The starting design is a 123-residue nanobody modelled against RNA polymerase subunit sigma-70 from Sphingobacteriaceae, possibly a single domain of that protein.

Target sequence: MEESIFIKQINDCKGLILKLIGLYAYSINDRNDLYQEILLNAWKGINSFKGNSKFSTWLYKVALNTILTYNRNYKKPISYHSAMEDLIIPVAPQSETREDVQRLHQAIRKLDETDRVIVTLHLEGYENPEISDILGISANYVGVKLFRIKNQLQTFLTQL

Starting nanobody: QVQLQESGGGLVQAGGSLRLSCTASGRTSSLYVVGWFRQAPGKDREFVAAIHLRDDYTDNAGSVKGRFTISRDNAKNTVYLQMNSLKPEDTAVYYCAANENDGIRRPEWIEYWGQGTQVTVSS

A model of the two together, with the target as the first chain:
């Protein structure tokens, strides 16, 4: 794979990678270092990508592996996820008005942190097995969570 | 800063049953999921079963579905693996595993491991 194509594909995934760093890393202050390490590990490992899945699915797995390895090597006294509200993953296609997009973002912010990742991947068109592979949970559990998330979002949207 | 302690392993005849226990101590309120892996000689650790603590959703590997049941007792910070209809192929060291996120199916991502308990199933 040419470097320029690789860089473009990585840039398309940057938003979710930053979200994963914010959710899973013990320290948000290391975000740029972790992002660079993810890029390096993805470049080193690109020849192991067989095309059996989307590139983005493979890349998000590389990202989580990098983050979790970093966590094991770096003891963190503080778990700060309050800054996660500033790391909102863009919602899926702009088929609605800007007001509707803001309302959906507000509802998503009320979800538990890991549920926000699940719904964001779903809205970006990832299937349950892909979400399962990215997050390391069963595909059946992804389905259960998405059903519950839809119900929670409906409730939150009626309150907005 | 979570410690996991397994118990209940041992020798059992094929077709028999065992119940493993995993007791968590320390900052257990941060845990999202507790589960079990096993490792047979010469093989990698493989996922067995898990319980997600916020909704009690249980997840079993296909090889043990219908034979193993995972459950928990919140009052004792203890997760149980009831193993029925045991086969020689179930012989392994069984490890309790836990995470501060719901990701349990990848051993390389597990934050907390117990020390392991041996289960031996004789034919």
């Amino acid at each position: 794979m040419e470097e320029s194509i690789f860089i473009k594909q990585i840039n398309d995934c940057k938003g979710l990678i930053l979200k994963l760093i914010g959710l899973y890393a013990y320290s948000i202050n290391d975000r740029n270092d972790l992002y660079q390490e993810i890029l390096l590990n993805a470049w080193k490992g690109i020849n192991s990508f067989k095309g059996n899945s989307k590139f983005s699915t493979w890349l998000y797995k590389v990202a989580l592996n990098t983050i979790l390895t970093y966590n094991r090597n770096y003891k963190k006294p503080i778990s700060y996820h309050s800054a996660m509200e500033d790391l909102i993953i863009p919602v899926a296609p702009q088929s609605e008005t800007r007001e509707d997009v803001q309302r959906l973002h507000q509802a998503i912010r009320k979800l538990d942190e890991t549920d926000r990742v699940i719904v964001t991947l779903h809205l970006e068109g990832y299937e349950n097995p892909e979400i399962s592979d990215i997050l390391g949970i069963s595909a059946n559990y992804v389905g259960v969570k998405l059903f519950r998330i839809k119900n929670q979002l409906q409730t939150f949207l009626t309150q907005l | 800063q979570v410690q996991l302690q397994e118990s209940g392993g041992g020798l059992v005849q094929a077709g028999g049953s065992l119940r493993l226990s995993c007791t968590a101590s320390g900052r257990t309120s941060s845990l999202y999921v507790v589960g079990w892996f096993r490792q047979a000689p010469g093989k990698d650790r493989e996922f067995v079963a898990a319980i997600h603590l916020r909704d009690d959703y249980t997840d079993n590997a296909g090889s043990v579905k219908g034979r193993f049941t995972i459950s928990r007792d919140n009052a004792k910070n203890t997760v149980y693996l009831q193993m029925n209809s045991l086969k020689p192929e179930d012989t392994a060291v069984y490890y309790c595993a836990a995470n501060e996120n719901d990701g349990i199916r990848r051993p390389e991502w597990i934050e907390y491991w117990g020390q392991g308990t041996q289960v031996t199933v004789s034919s």

Every structure here is a prediction, and every effect on binding is a judgment computed from the modelled interface rather than measured. Residues are numbered sequentially along each chain, not by an antibody scheme.

The nanobody meets a largely helical site with two loops. In CDR2, His52, Asp55 and Tyr57 gather around target Tyr141, while Arg54 and Asp55 form salt bridges with target Asp112 and Arg148, respectively. In CDR3, Asp102 pairs with target Lys145, the backbones of Ile104 and Arg105 hydrogen-bond to that of target Gly136, and Trp109 rests on a mostly hydrophobic patch of target Leu64, Asn65, Leu68 and Leu135. Each candidate is compared with its parent sequence, the best design up to that point.

## Candidate 1: CDR2 and CDR3

Replacing Tyr57 with Ser, Asp59 with Ile, Gly103 with Asp and Glu111 with Ile is predicted to impair binding severely. The candidate cannot be placed reliably, so its contacts are unknown. Losing the ring against target Tyr141 or putting a charge beside target Leu135 could be costly, but no single replacement can be blamed.

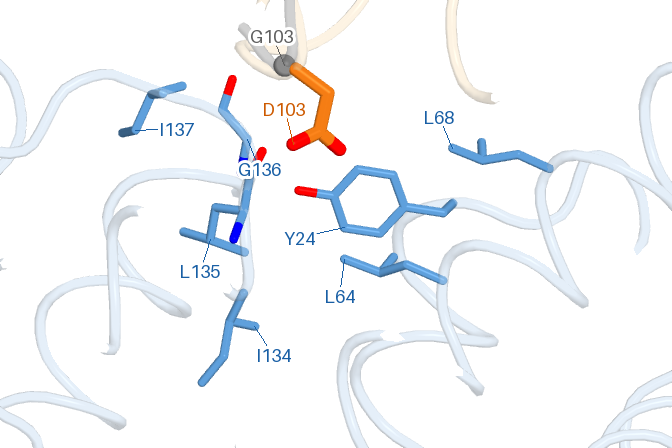
Gly103 to Asp, overlaid on the parent pose near target Leu135, Gly136 and Ile137, with the old residue gray, the new orange and the target blue. Dashes in these pictures mark polar contacts in a single prediction; the discussion ignores those that don't recur across predictions.

## Candidate 2: position 109

Trp109 to Phe is predicted to be neutral, and the parent sequence stays. The smaller ring leaves target Leu64, Asn65 and Leu68 but keeps Leu135 and reaches Gly136. Binder Arg105 also settles against target Gly136 and Ile137, perhaps offsetting the losses.

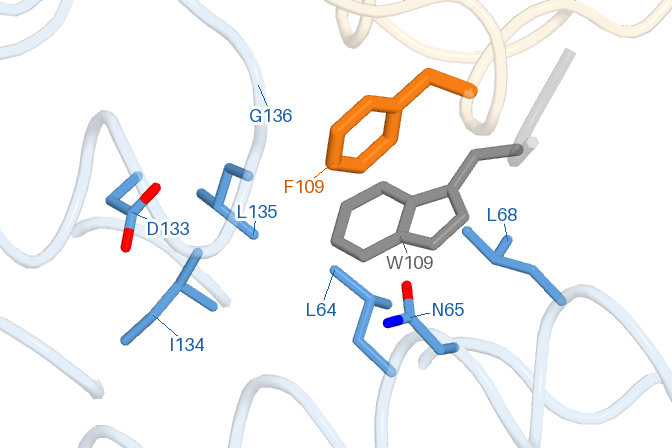
Trp109 to Phe beside target Leu64, Leu68 and Leu135.

## Candidate 3: position 57

Tyr57 to His gives a poorer predicted binder. Tyrosine touches target Tyr141 and Val144, whereas histidine reaches only Tyr141. A smaller, more polar ring probably covers this surface less well.

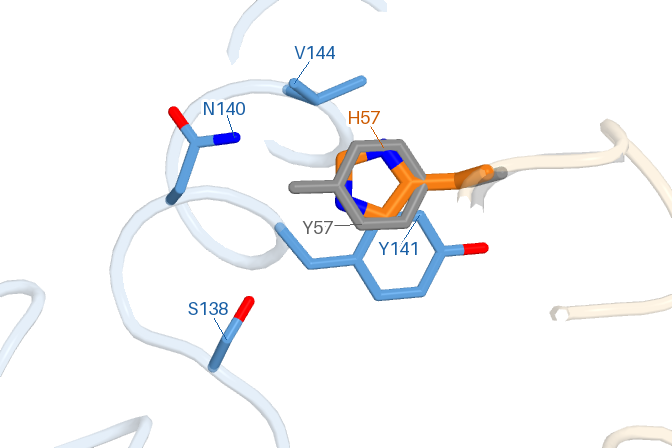
Tyr57 to His beside target Tyr141 and Val144.

## Candidate 4: across the CDRs

With Tyr32 to Met, Asp55 to Glu, Tyr57 to Phe and Gly103 to Leu, predicted affinity is about the same, and none is kept. Glu55 preserves the hydrogen bond to target Tyr141 while its salt bridge moves from target Arg148 to Lys145. Phe57 retains tyrosine's contacts. Leu103 leans on target Leu135, but binder Ile104 loses its backbone bond to target Gly136, so gains and losses may cancel.

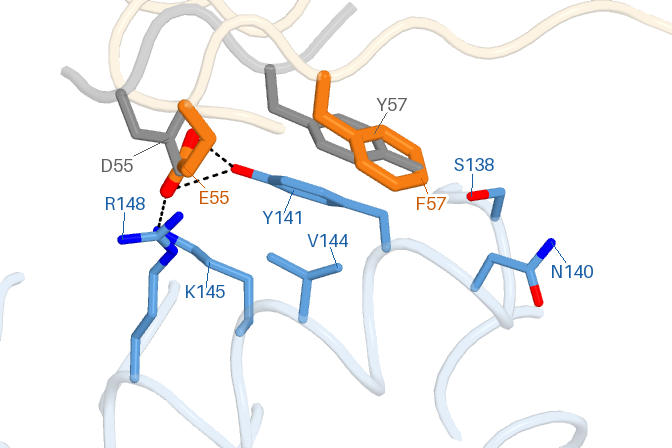
Asp55 to Glu and Tyr57 to Phe near target Tyr141, Lys145 and Arg148.

## Candidate 5: positions 52, 55 and 106

His52 to Ile, Asp55 to Tyr and Arg106 to His are together predicted to be strongly deleterious. No dependable bound arrangement emerges. In the parent, His52 and Asp55 both meet target Tyr141, and Asp55 pairs with target Arg148, so disruption of that cluster is a plausible cause.

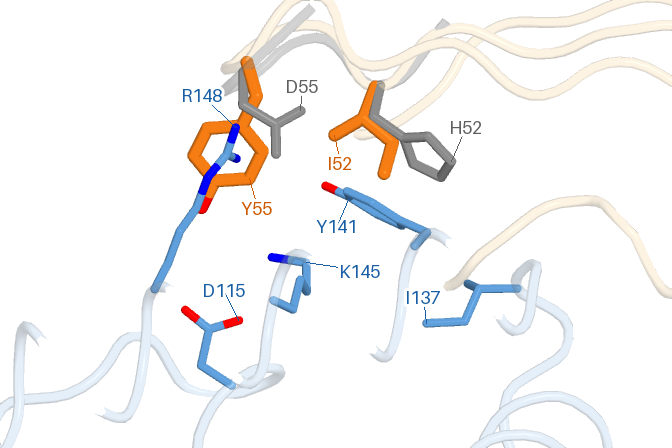
Asp55 to Tyr and His52 to Ile, overlaid on the parent pose near target Tyr141 and Arg148.

## Candidate 6: position 106

Arg106 to His alone is predicted to improve binding, and it enters the parent sequence. Arginine forms a salt bridge with target Asp133 but lies close to the positive target Lys61. Histidine gives up the bridge, keeps the hydrogen bond to Asp133's backbone and rests against target Gly136. Being mostly uncharged, it probably relieves repulsion. This also points to the CDR2 replacements as the trouble in candidate 5.

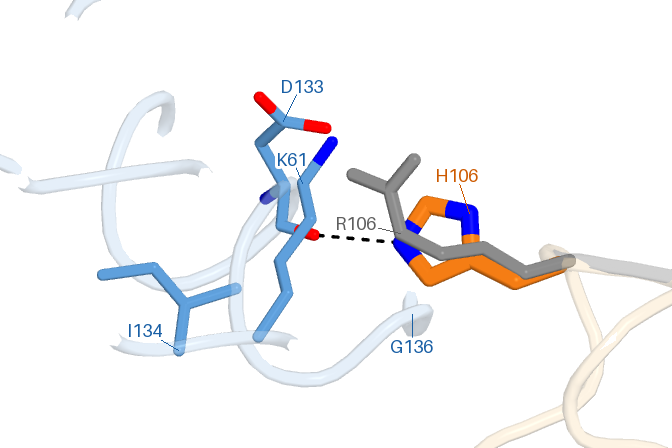
Arg106 to His near target Lys61, Asp133 and Gly136, with the old binder overlaid on the new pose.

## Candidate 7: positions 55, 103 and 104

Asp55 to Ser, Gly103 to Ala and Ile104 to Pro make a far poorer predicted binder, with no trustworthy placement. Serine cannot form the salt bridge to target Arg148. Proline restricts the backbone and lacks an amide hydrogen, which may upset the pairing with target Gly136.

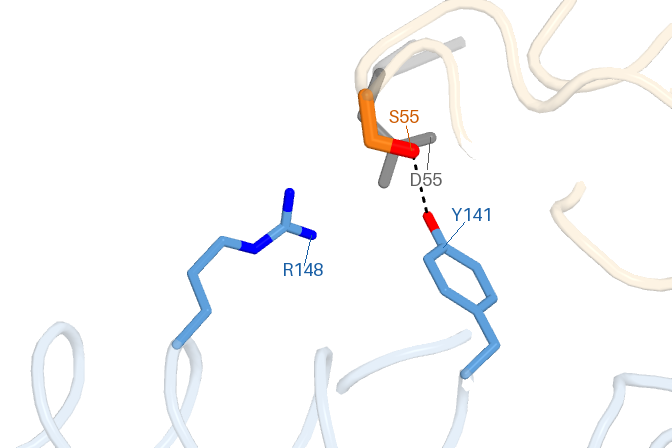
Asp55 to Ser beside target Tyr141 and Arg148.

## Candidate 8: positions 59, 104 and 111

After Asp59 to Gln, Ile104 to Leu and Glu111 to Arg, predicted affinity is much lower. Gln59 gains hydrogen bonds to target Ser138, and Leu104 keeps the backbone pairing. However, Glu111 forms a salt bridge with target Arg72 in the current parent, and Arg111 finds no stable partner. The charge reversal may outweigh the added bonds.

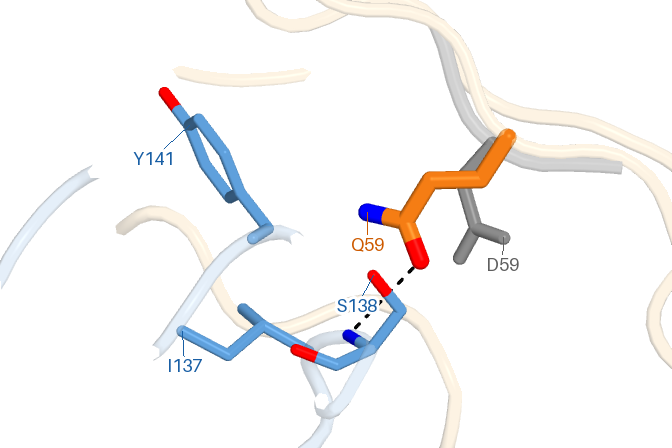
Asp59 to Gln beside target Ile137, Ser138 and Tyr141.

## Candidate 9: along CDR3

Gly103 to Leu, Ile104 to Leu, Arg105 to Asn and Glu111 to Thr are predicted to impair binding. Leu103 reaches target Thr114 and Leu135, but positions 104 and 105 lose their backbone bonds to target Gly136, and Thr111 lets go of target Arg72. The extra hydrophobic contact seems insufficient to compensate for a loosened loop.

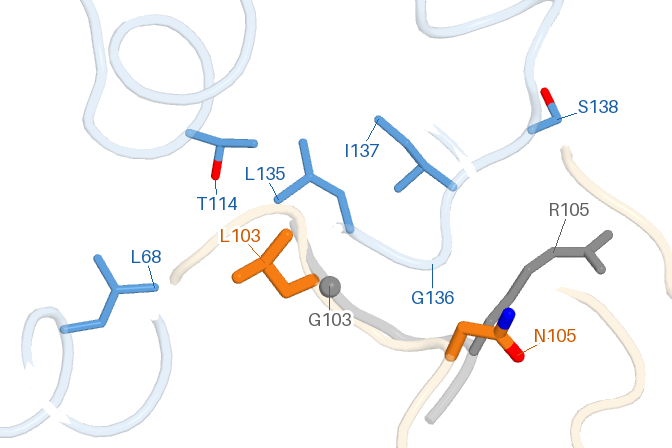
Arg105 to Asn and Gly103 to Leu near target Thr114, Leu135 and Gly136.

## Candidate 10: redistributing charge

The combination of Tyr32 to Arg, Tyr57 to Asp, Asp102 to Gln and Arg105 to Tyr is predicted to be deleterious. The nanobody shifts, with Arg32 pairing with target Asp112 and Asp57 with target Arg148. Meanwhile, position 102 loses its bridge to target Lys145, position 105 loses its backbone bond, and Asp55 leaves target Tyr141. The new salt bridges apparently do not repay these losses.

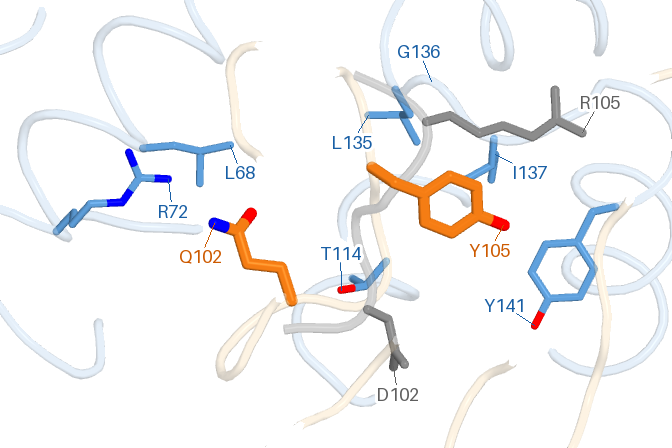
Arg105 to Tyr and Asp102 to Gln near target Leu68, Gly136 and Ile137, with the old binder overlaid on the new pose.

## Candidate 11: position 57 again

Tyr57 to Leu lowers predicted affinity. Leucine still meets target Tyr141 and adds Val144, so its own contacts do not explain the result. Nearby, target Lys145 switches from binder Asp102 to Asp55. Together with the histidine result, this suggests that position 57 prefers a broad, benzene-like ring.

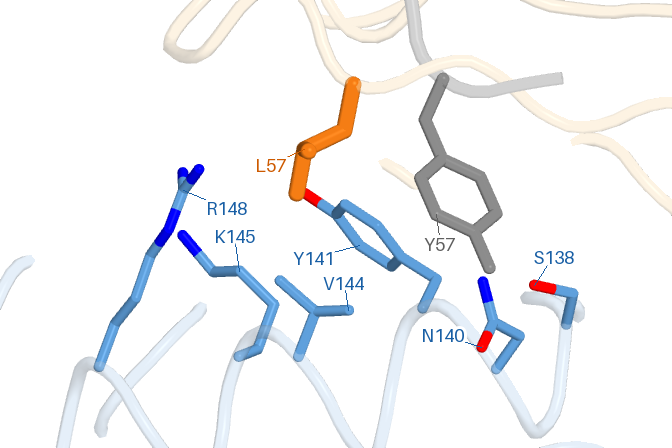
Tyr57 to Leu near target Tyr141, Val144 and Lys145.

## Candidate 12: position 101

Asn101 to Asp yields a poorer predicted binder. Aspartate stays against target Leu68 and adds a salt bridge to target Arg72, while binder Trp109 loses contact with target Leu135. That loss, or the cost of holding a charge beside leucine, may be responsible, though the contacts leave this open.

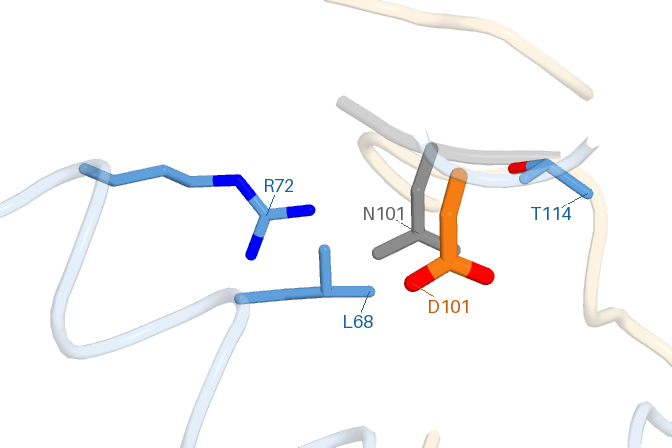
Asn101 to Asp beside target Leu68 and Arg72.

## Candidate 13: aspartates and a glycine

Asp55 to Asn, Asp59 to Asn, Asp102 to Leu and Gly103 to Asn are predicted to impair binding greatly. The complex is too uncertain to read contacts from. Removing the acidic partners of target Arg148 and Lys145 is a likely contributor.

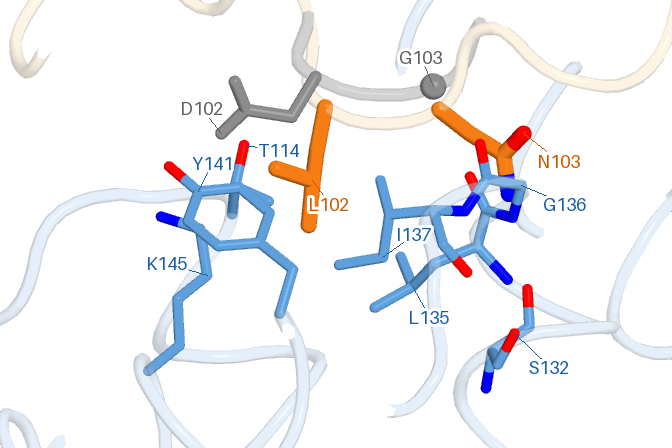
Asp102 to Leu and Gly103 to Asn, overlaid on the parent pose near target Thr114, Leu135 and Lys145.

## Candidate 14: positions 102, 103 and 109

Asp102 to Glu, Gly103 to Phe and Trp109 to Tyr are predicted to be beneficial, and all pass into the parent sequence. Glu102 keeps the bridge to target Lys145 and touches target Thr114. Where glycine only grazed the surface, Phe103 nestles among target Leu64, Thr114, Val117 and Leu135. Tyr109 still covers the leucine patch and hydrogen-bonds to the backbone of target Ile134. Filling hydrophobic space while preserving the charge pair may explain the gain, though individual contributions are not isolated.

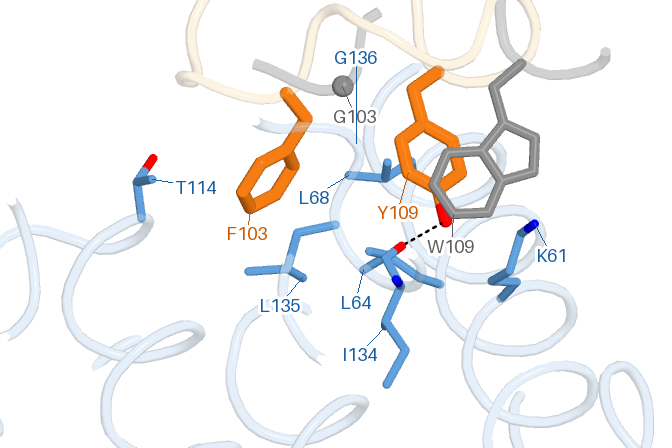
Trp109 to Tyr and Gly103 to Phe near target Leu64, Thr114, Ile134 and Leu135.

## Candidate 15: CDR1 and CDR3

Tyr32 to Lys, Val34 to Thr, Glu100 to Pro and Glu108 to Arg give higher predicted affinity and are all kept. Lys32 forms a salt bridge with target Asp112, which tyrosine only brushed. Arg108 touches target Asn65 as glutamate did, and positions 34 and 100 have no consistent contact before or after. Binder Glu102 gains a hydrogen bond to target Tyr141, although it now lies near the acidic target Asp112 and Asp115. The new bridge or a proline-stiffened loop could contribute.

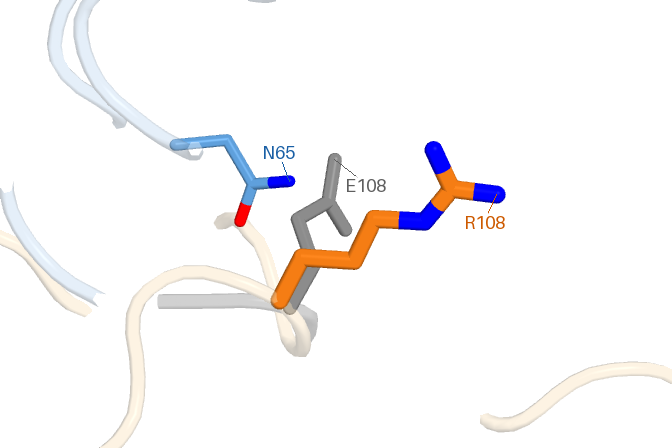
Glu108 to Arg beside target Asn65.

## What the predictions favor

Candidate 15 is the best design overall, a far better predicted binder than the start, with a confidently modelled interface. It combines the replacements of candidates 6, 14 and 15.

Final sequence: QVQLQESGGGLVQAGGSLRLSCTASGRTSSLKVTGWFRQAPGKDREFVAAIHLRDDYTDNAGSVKGRFTISRDNAKNTVYLQMNSLKPEDTAVYYCAANPNEFIRHPRYIEYWGQGTQVTVSS

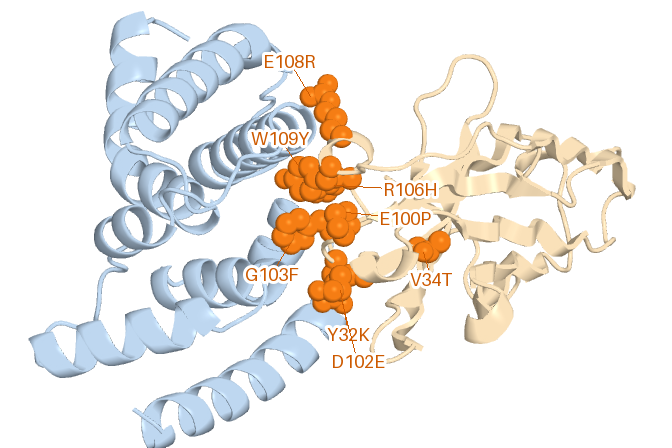
The final complex, with the target pale blue, the binder pale orange and side chains that differ from the start as orange spheres.

Around target Tyr141, the predictions favor keeping binder His52, a tyrosine or possibly phenylalanine at 57, and acids at 55 and 102 to meet target Arg148 and Lys145. Over target Leu64, Leu68 and Leu135, they favor aromatic rings at binder positions 103 and 109, with the backbone of 104 and 105 paired to target Gly136. Histidine suits position 106, and the best design has a positive residue at 32 facing target Asp112 and an acid at 111 near target Arg72 and Lys75.

Single replacements argue against His or Leu at 57 and Asp at 101. Grouped replacements, which are less conclusive, argue against removing the acids at 55, 102 or 111, placing a polar side chain at 103, or putting proline at 104. An added salt bridge or hydrogen bond is worth judging by what it displaces, since several candidates gain one and still have lower predicted affinity.